The target is the vacuolar import and degradation protein from Tubulinosematidae.

Target sequence: MRIKGEYLLRILSPMELLLEKGSIYSGEQDTVTGPPFKMDMKIEFIDINQLFMCGTFKIFNLTSYHDVINTYFECEIVKDFDIKDEINHWSTFSVYNEIKGDYDINRSNYLFMKIKELFLLPDPSIKSIPGASIDGYYYCFYSRKDDFFKGFYYYETMRNQPPQKILLSRTHPFFSTKGESA

Starting binder sequence: MRLFELNRFRFAGMSPESQIAAFLILLKVFLEAFEESGNPNPEDIEFLKELELYLEEFKKQEE

Computed backbone of the complex, before any changes:
Amino acid sequence: MRIKGEYLLRILSPMELLLEKGSIYSGEQDTVTGPPFKMDMKIEFIDINQLFMCGTFKIFNLTSYHDVINTYFECEIVKDFDIKDEINHWSTFSVYNEIKGDYDINRSNYLFMKIKELFLLPDPSIKSIPGASIDGYYYCFYSRKDDFFKGFYYYETMRNQPPQKILLSRTHPFFSTKGESA
Amino acid sequence: MRLFELNRFRFAGMSPESQIAAFLILLKVFLEAFEESGNPNPEDIEFLKELELYLEEFKKQEE
Repeated sequence: MRIKGEYLLRILSPMELLLEKGSIYSGEQDTVTGPPFKMDMKIEFIDINQLFMCGTFKIFNLTSYHDVINTYFECEIVKDFDIKDEINHWSTFSVYNEIKGDYDINRSNYLFMKIKELFLLPDPSIKSIPGASIDGYYYCFYSRKDDFFKGFYYYETMRNQPPQKILLSRTHPFFSTKGESA
Repeated sequence: MRLFELNRFRFAGMSPESQIAAFLILLKVFLEAFEESGNPNPEDIEFLKELELYLEEFKKQEE
């Protein structure tokens, strides 16, 4: 009943975000030459009225010497598509073509996001690790109905590299040991 | 040379209340990362000092 109640509230009112502090999304990011690597996105803060979200990425087993790479990211939630240099990125998503014209962030099933990793954790002075880099950015969307992120990672300085697909789905926030006694 | 220039953070363009909330999250993120690593270094301490100075500047802007 509780899950059904949330769904009904979404239909009857402005779309409510499931994106909240403490949510974890898990999945994979493709690579150019190797197998995809697993990653987690943890949301630490979101303010939709300021079009801002931040949190951390954890990237697993990317190198033999680093079991987990941890980064801090910031996200711009996009309100409009007036920046022409960005259209080539957005047009890669079929869901973007569905919203031509009148995008309303409060009524759409989709949020569009630009995500930038700012530094490695816990030592922000480390700018890169062999085999891993934060010199890039994500263009992605979030589906409110299906509660997932899908997008692409682009290198800032190596523009001829193919973008890397990401797909992240909500995990464990409802079934973790933390939530067992609610 | 500072590792963190305050204007690099996107949240610096938000309202003062939202900036304070975002800074508190950064402190939480660093504390959790320190606990996981178990091996803090001087630049992490310097970053926390810069966050403190940034928060103090917001307190002055609330007048």

All structures and changes in binding described here are computational predictions, and none has been confirmed by measurement.

The first trial introduces S18K, E36Y, E43N and F47D into the starting binder, which serves as the reference. Ser18 hydrogen-bonds to the target's Asp47 and Glu36 forms a salt bridge with its Lys58, while Glu43 only grazes the target and Phe47 makes no lasting contact. The combination is predicted to reduce affinity. No reliable bound arrangement emerges, so the loss of the two polar pairings is only a possible cause.

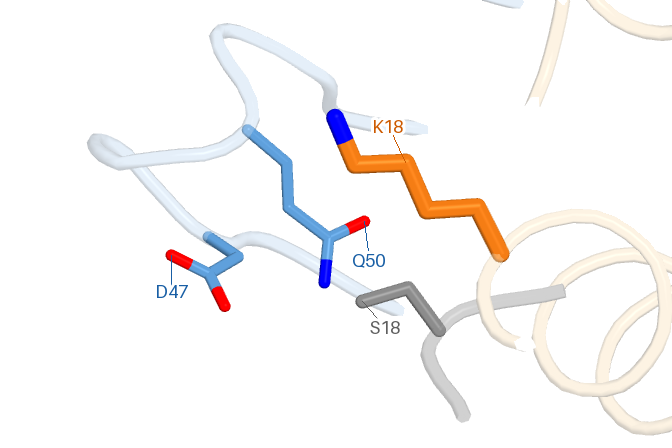
S18K near the target's Asp47 and Gln50, with the old side chain gray, the new one orange and target residues blue. The close-ups each come from a single predicted structure, whose polar contacts are dashed; the text counts only contacts that most of the models share.

The second trial combines F11Y, S15H, K28Y and N41R. Phe11 rests on the target's Phe52, the backbone of Ser15 hydrogen-bonds to its Gln50, and Lys28 pairs with its Glu44; Asn41 has no regular partner. This sequence is expected to bind more loosely. Its placement is again uncertain, and the four mutations cannot be separated.

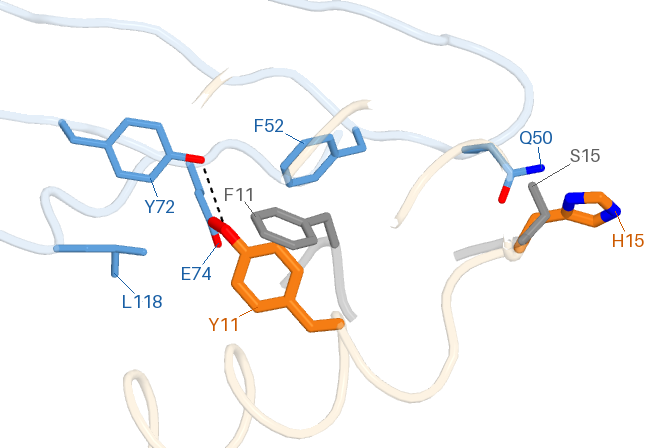
F11Y and S15H with the target's Gln50, Phe52, Tyr72, Glu74 and Leu118.

A22R and D44A come next. Ala22, in the second helix, has no stable contact, and Asp44, in the third, brushes the target's Pro124. The predicted result is a gain over the reference, and both mutations are kept. The binder shifts, with Arg22 lying against the target's Phe52 and Ala44 making no contact. Arginine's long chain can cover an aromatic surface beyond alanine's reach, although removing Asp44 may also contribute.

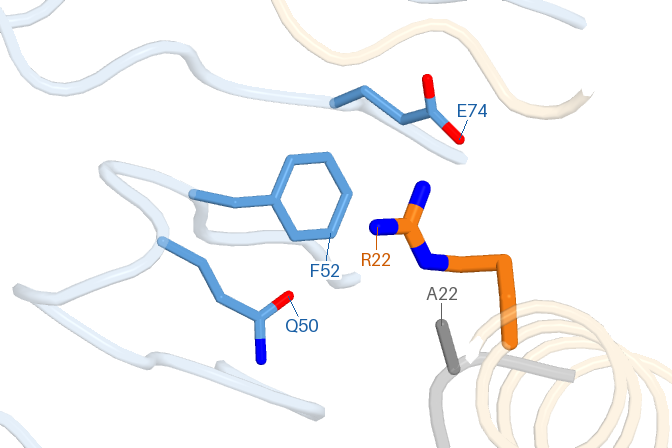
A22R with the target's Gln50, Phe52 and Glu74.

F34Y adds a hydroxyl to a ring that sits against the target's Pro122. Judged against the reference, it improves modelled binding and is carried forward. Tyr34 preserves the contact, a favorable pairing of an aromatic ring with proline. Elsewhere, Arg22 gains a salt bridge to the target's Glu74 and Ile25 reaches its Cys54, while the binder's Phe30 loses several contacts. The benefit may come from this readjustment, since the hydroxyl has no evident partner.

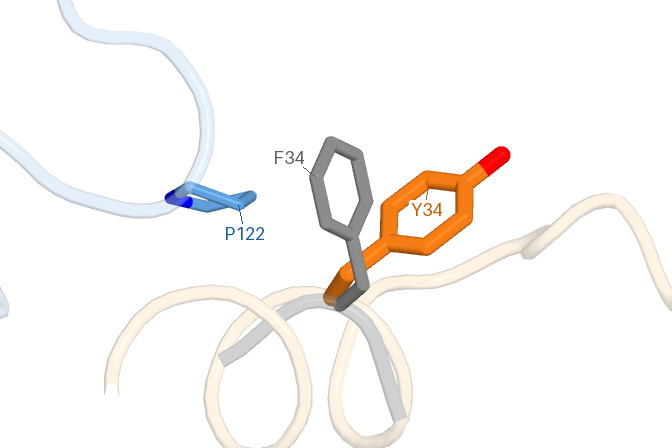
F34Y beside the target's Pro122.

The fifth trial makes F4M, E5P, R10Y and E32V. Phe4 now lies against the target's Lys114, Ile115, Lys116, Tyr137 and Tyr139. The backbone of Glu5 hydrogen-bonds to that same Lys114, Glu32 pairs with the target's Lys42, and Arg10 is free. In silico, the set should lower affinity sharply. The binder moves, Met4 retains only Lys114, and both polar links vanish, while Tyr10 finds the target's Leu118. Losing the ring and placing proline in a helix could each unsettle this end of the interface.

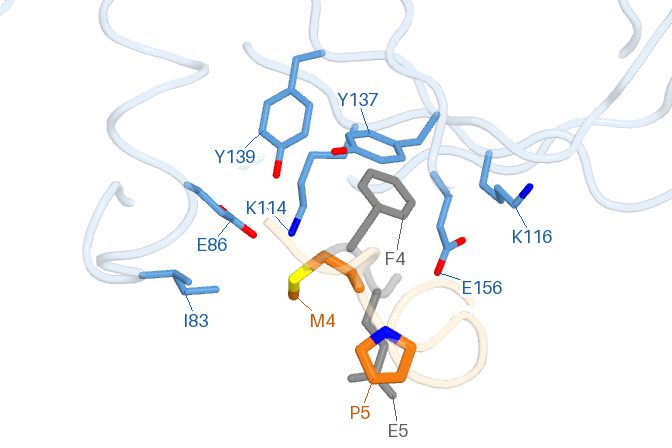
F4M and E5P with the target's Ile83, Glu86, Lys114, Lys116, Tyr137, Tyr139 and Glu156.

I25V shortens a second-helix side chain that touches the target's Phe45 and Cys54. It is predicted to be an affinity-reducing change. Val25 keeps Cys54 but exchanges Phe45 for the target's Glu44, and the salt bridge from the binder's Glu32 disappears. Despite new contacts elsewhere, isoleucine's extra carbon seems to matter for reaching the aromatic ring.

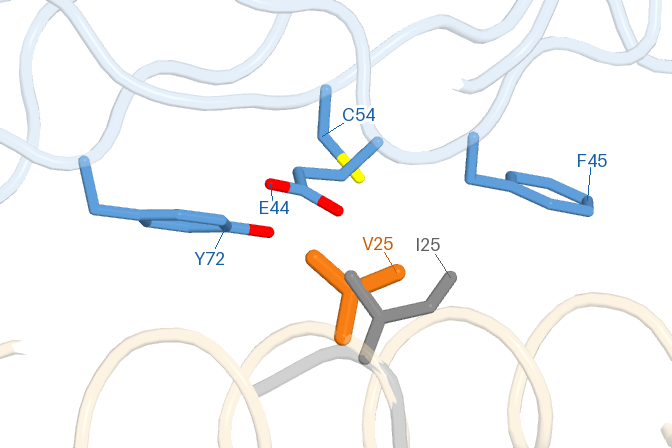
I25V with the target's Glu44, Phe45, Cys54 and Tyr72.

I25V is then paired with V29T. One helical turn from Ile25, Val29 nestles among the target's Glu44, Thr56, Tyr72 and Leu121. The sequence is expected to bind far more loosely, and no dependable complex is obtained. Because the drop exceeds that for I25V alone, threonine probably adds a penalty: it has valine's shape but puts a hydroxyl where a methyl was packed.

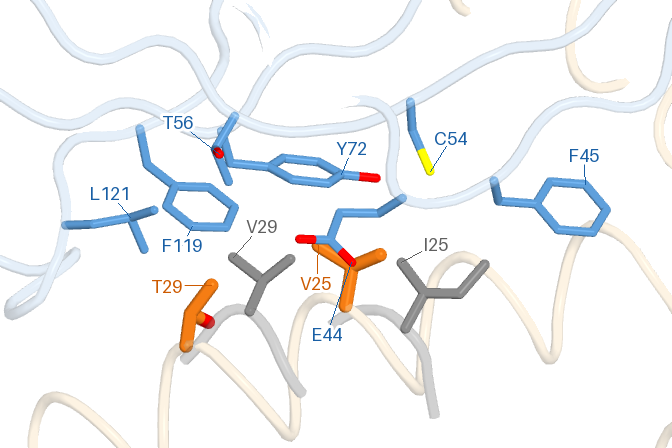
V29T and I25V with the target's Glu44, Phe45, Cys54, Thr56, Tyr72, Phe119 and Leu121.

The eighth trial joins I25V to L3I, which alters a first-helix leucine at the edge of the target's Tyr139. The computed result is a loss relative to the reference. Ile3 only skims the target's Glu156, Val25 again misses its Phe45, and the binder's Glu32 and Glu36 lose their salt bridges. The shared valine substitution may be enough to explain the outcome.

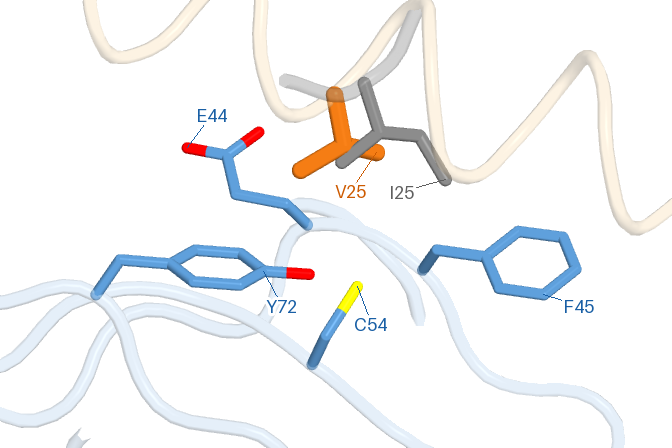
I25V in the L3I variant, with the target's Glu44, Phe45, Cys54 and Tyr72.

R2P, N7L and K28Q follow. Arg2 has no lasting partner, Asn7 makes a backbone hydrogen bond with the target's Glu76, and Lys28 pairs with its Glu44 while lying near the like-charged Lys42. Together the mutations diminish predicted binding. Both polar links are lost, and the binder shifts so that Phe4 leaves the target's Lys114, Lys116 and Tyr137. Relief of the lysine repulsion apparently does not compensate.

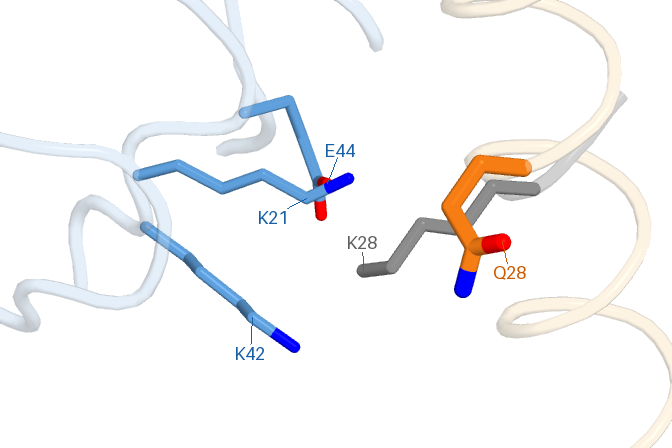
K28Q with the target's Lys21, Lys42 and Glu44.

The tenth trial makes F4L and R22M, replacing the ring on the target's lysine and tyrosine patch and the arginine that meets its Phe52 and Glu74. By calculation, the pair should lower affinity. Met22 still covers Phe52 and adds the target's Cys54, though it cannot form the salt bridge. Leu4 holds no stable contact, and its neighbors lose some of theirs, which makes the missing ring a plausible cause.

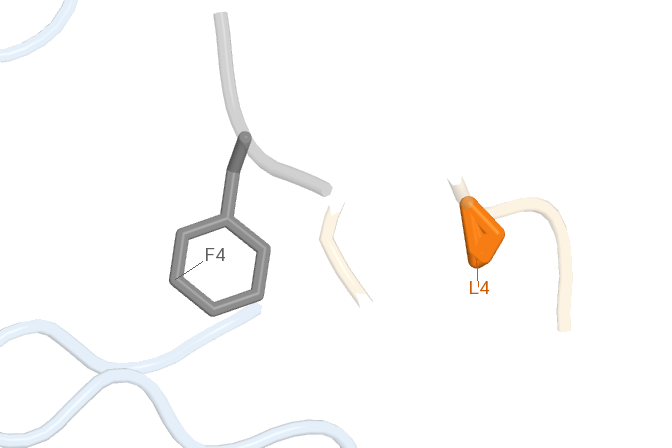
F4L, with the earlier binder laid onto the new pose and no target residue close enough to draw.

L26V, F30M and E32R all fall in the second helix. Leu26 touches the target's Tyr72 and Phe30 its Pro122, while Glu32 pairs with its Lys42 but lies near its Glu44. The combination is predicted to enhance affinity and becomes the reference. Val26 keeps Tyr72, Met30 settles on the target's Pro124, and Arg32 reverses the electrostatics, pairing with Glu44 while lying near Lys42. Arg22 also trades its salt bridge for a hydrogen bond to the target's Gln50. Smaller or more flexible side chains may seat the helix better, but no mutation is isolated.

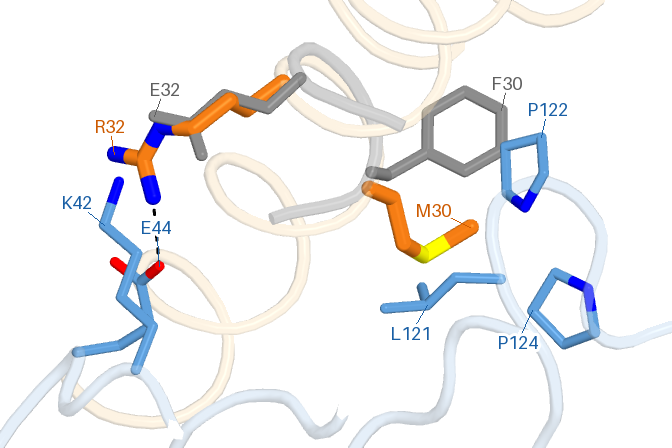
E32R and F30M with the target's Lys42, Glu44, Leu121, Pro122 and Pro124.

The twelfth trial makes N7Q and A33R. Asn7 still bonds to the target's Glu76, and Ala33 fits against its Leu121 and Pro122. This sequence is expected to bind much more loosely and cannot be placed with confidence. Arginine may be too bulky for the alanine's site and would bring positive charge near the target's Lys58, although Gln7 could share responsibility.

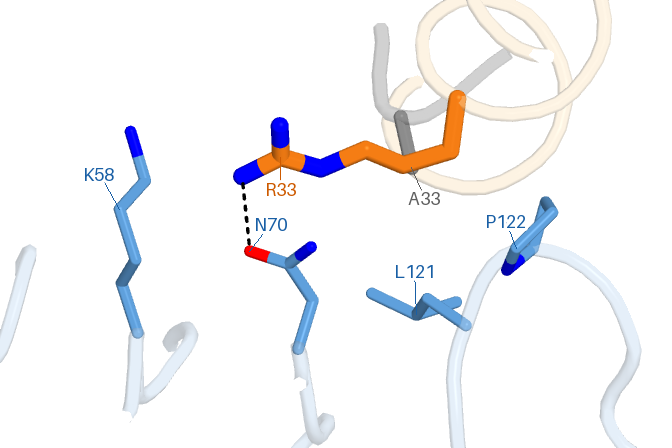
A33R with the target's Lys58, Asn70, Leu121 and Pro122.

Y34K replaces the ring on the target's Pro122 with a flexible, charged chain. Modelled binding shows a loss relative to the reference. Lys34 hardly reaches the proline, Val29 leaves the target's Leu121, and the binder's first helix loses two hydrogen bonds. A flat aromatic face probably helps hold the binder in position.

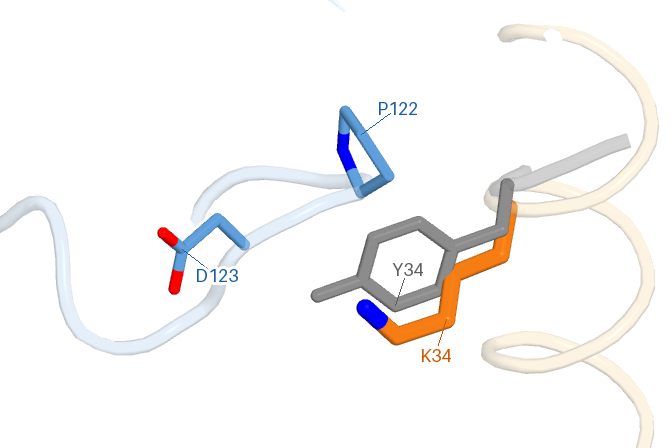
Y34K with the target's Pro122 and Asp123.

F4M, E5F, R32K and A33D are tried together. They affect the binder's contacts with the target's lysine and tyrosine patch, the salt bridge to its Glu44, and the close fit against its Leu121 and Pro122. Predicted binding is greatly diminished, with no trustworthy arrangement to inspect. Removing the Phe4 ring and setting a carboxylate against nonpolar residues are both plausible liabilities.

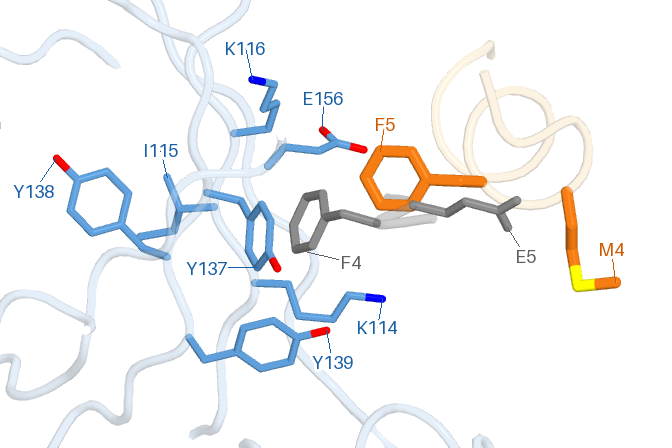
F4M and E5F laid onto the earlier pose, with the target's Lys114, Ile115, Lys116, Tyr137, Tyr138, Tyr139 and Glu156.

The fifteenth trial makes E5R and R10K. Glu5 has its backbone hydrogen bond to the target's Lys114, and Arg10 has no regular contact. In silico, the pair should leave affinity about the same, and the reference stands. Arg5 keeps the bond, while Lys10 merely grazes the target's Gln50 and Leu51. A bond made through the backbone can evidently survive a reversal of side-chain charge.

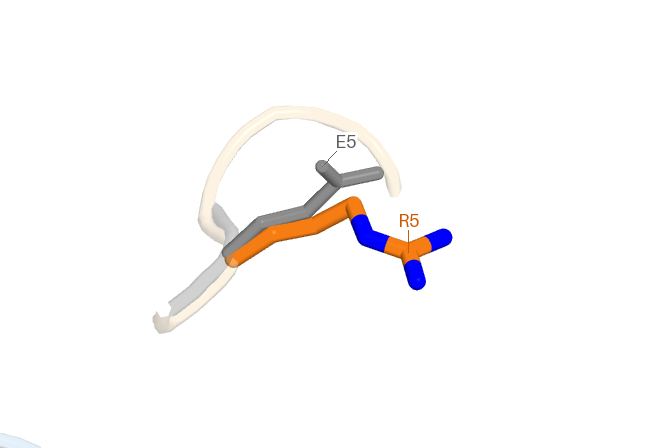
E5R, with no target residue close enough to draw.

R22E reverses the charge of a residue that hydrogen-bonds to the target's Gln50 and rests on its Phe52. The change is predicted to be roughly affinity-neutral and is not adopted. Glu22 remains on Phe52 despite the nearby negative charge of the target's Glu74, and the binder's Arg10 takes over the bond to Gln50. Reach may matter more than charge here, helped by this compensation.

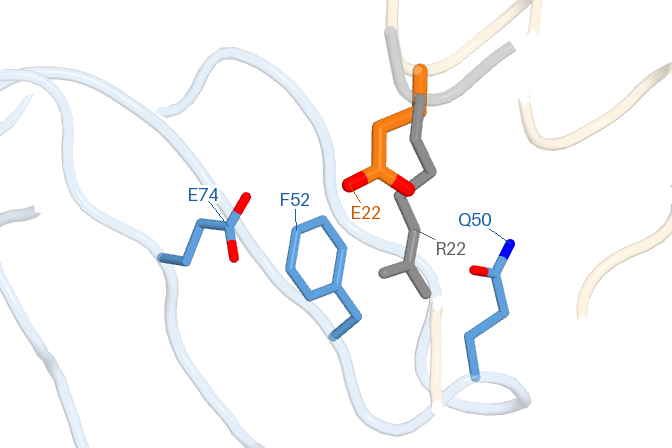
R22E with the target's Gln50, Phe52 and Glu74.

R10P, V29E, A33V and Y34F come next. Arg10 is unengaged, but the other three residues line the target's Leu121 and Pro122, with Val29 also touching its Glu44. The sequence is expected to bind far more loosely and yields no reliable complex. Possible causes include proline in a helix, glutamate facing glutamate, crowding at position 33, and reversal of the earlier F34Y gain.

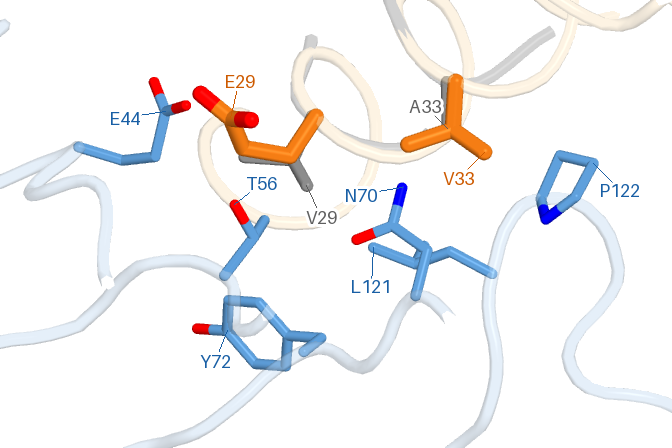
V29E and A33V laid onto the earlier pose, with the target's Glu44, Thr56, Asn70, Tyr72, Leu121 and Pro122.

The eighteenth trial makes F9K, M14L, S18D and L31I, at positions with no lasting target contact in the reference. The predicted result is a gain, and all four are kept. Leu14, in a loop, now lies against the target's Gln50, which Asp18 also grazes; Lys9 and Ile31 remain unengaged. The binder's Met1, Leu3 and Arg10 gain contacts, while Phe4, Glu5 and Leu6 lose some. The first helix may be better seated, but the contacts do not single out a cause.

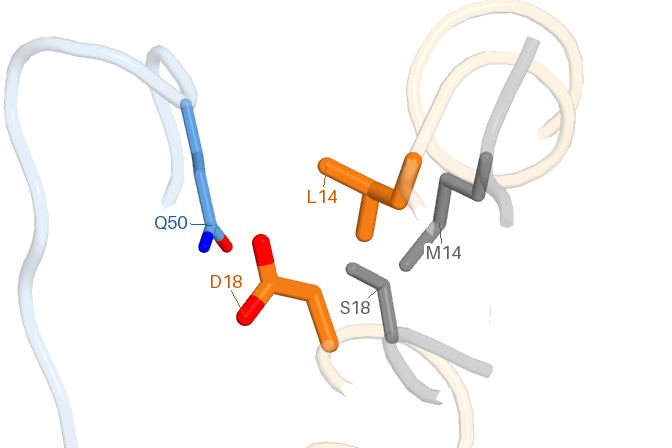
M14L and S18D beside the target's Gln50.

This last variant is the best design overall, with a confidently modelled interface and far better predicted binding than the start. It carries F9K, M14L, S18D, A22R, L26V, F30M, L31I, E32R, F34Y and D44A.

Final binder sequence: MRLFELNRKRFAGLSPEDQIARFLIVLKVMIRAYEESGNPNPEAIEFLKELELYLEEFKKQEE

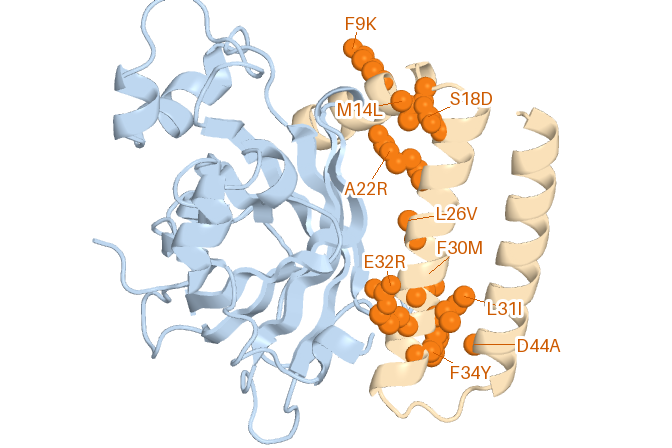
The final complex, with the target pale blue, the binder pale orange and side chains that differ from the start as orange spheres.

The predictions favor a binder that engages this target through two helices. The clearest preferences, from single mutations, are in the second helix: isoleucine over valine at position 25 against the target's Phe45, and tyrosine over phenylalanine or lysine at position 34 against its Pro122. Combined mutations suggest keeping nonpolar Val29 and small Ala33 against the target's Leu121. They also support Val26 on the target's Tyr72, Met30 on its Pro124 and Arg32 paired with its Glu44, though only as a group. Position 22 appears to suit a side chain long enough to reach the target's Phe52, with either charge tolerated.

In the first helix, the predictions favor retaining aromatic Phe4, which ends up against the target's Lys116 and Leu118, and Asn7 at its Glu76, though neither was changed alone. They weigh against proline within this helix, polar or charged groups at position 29, and larger side chains at position 33, each seen only alongside other mutations.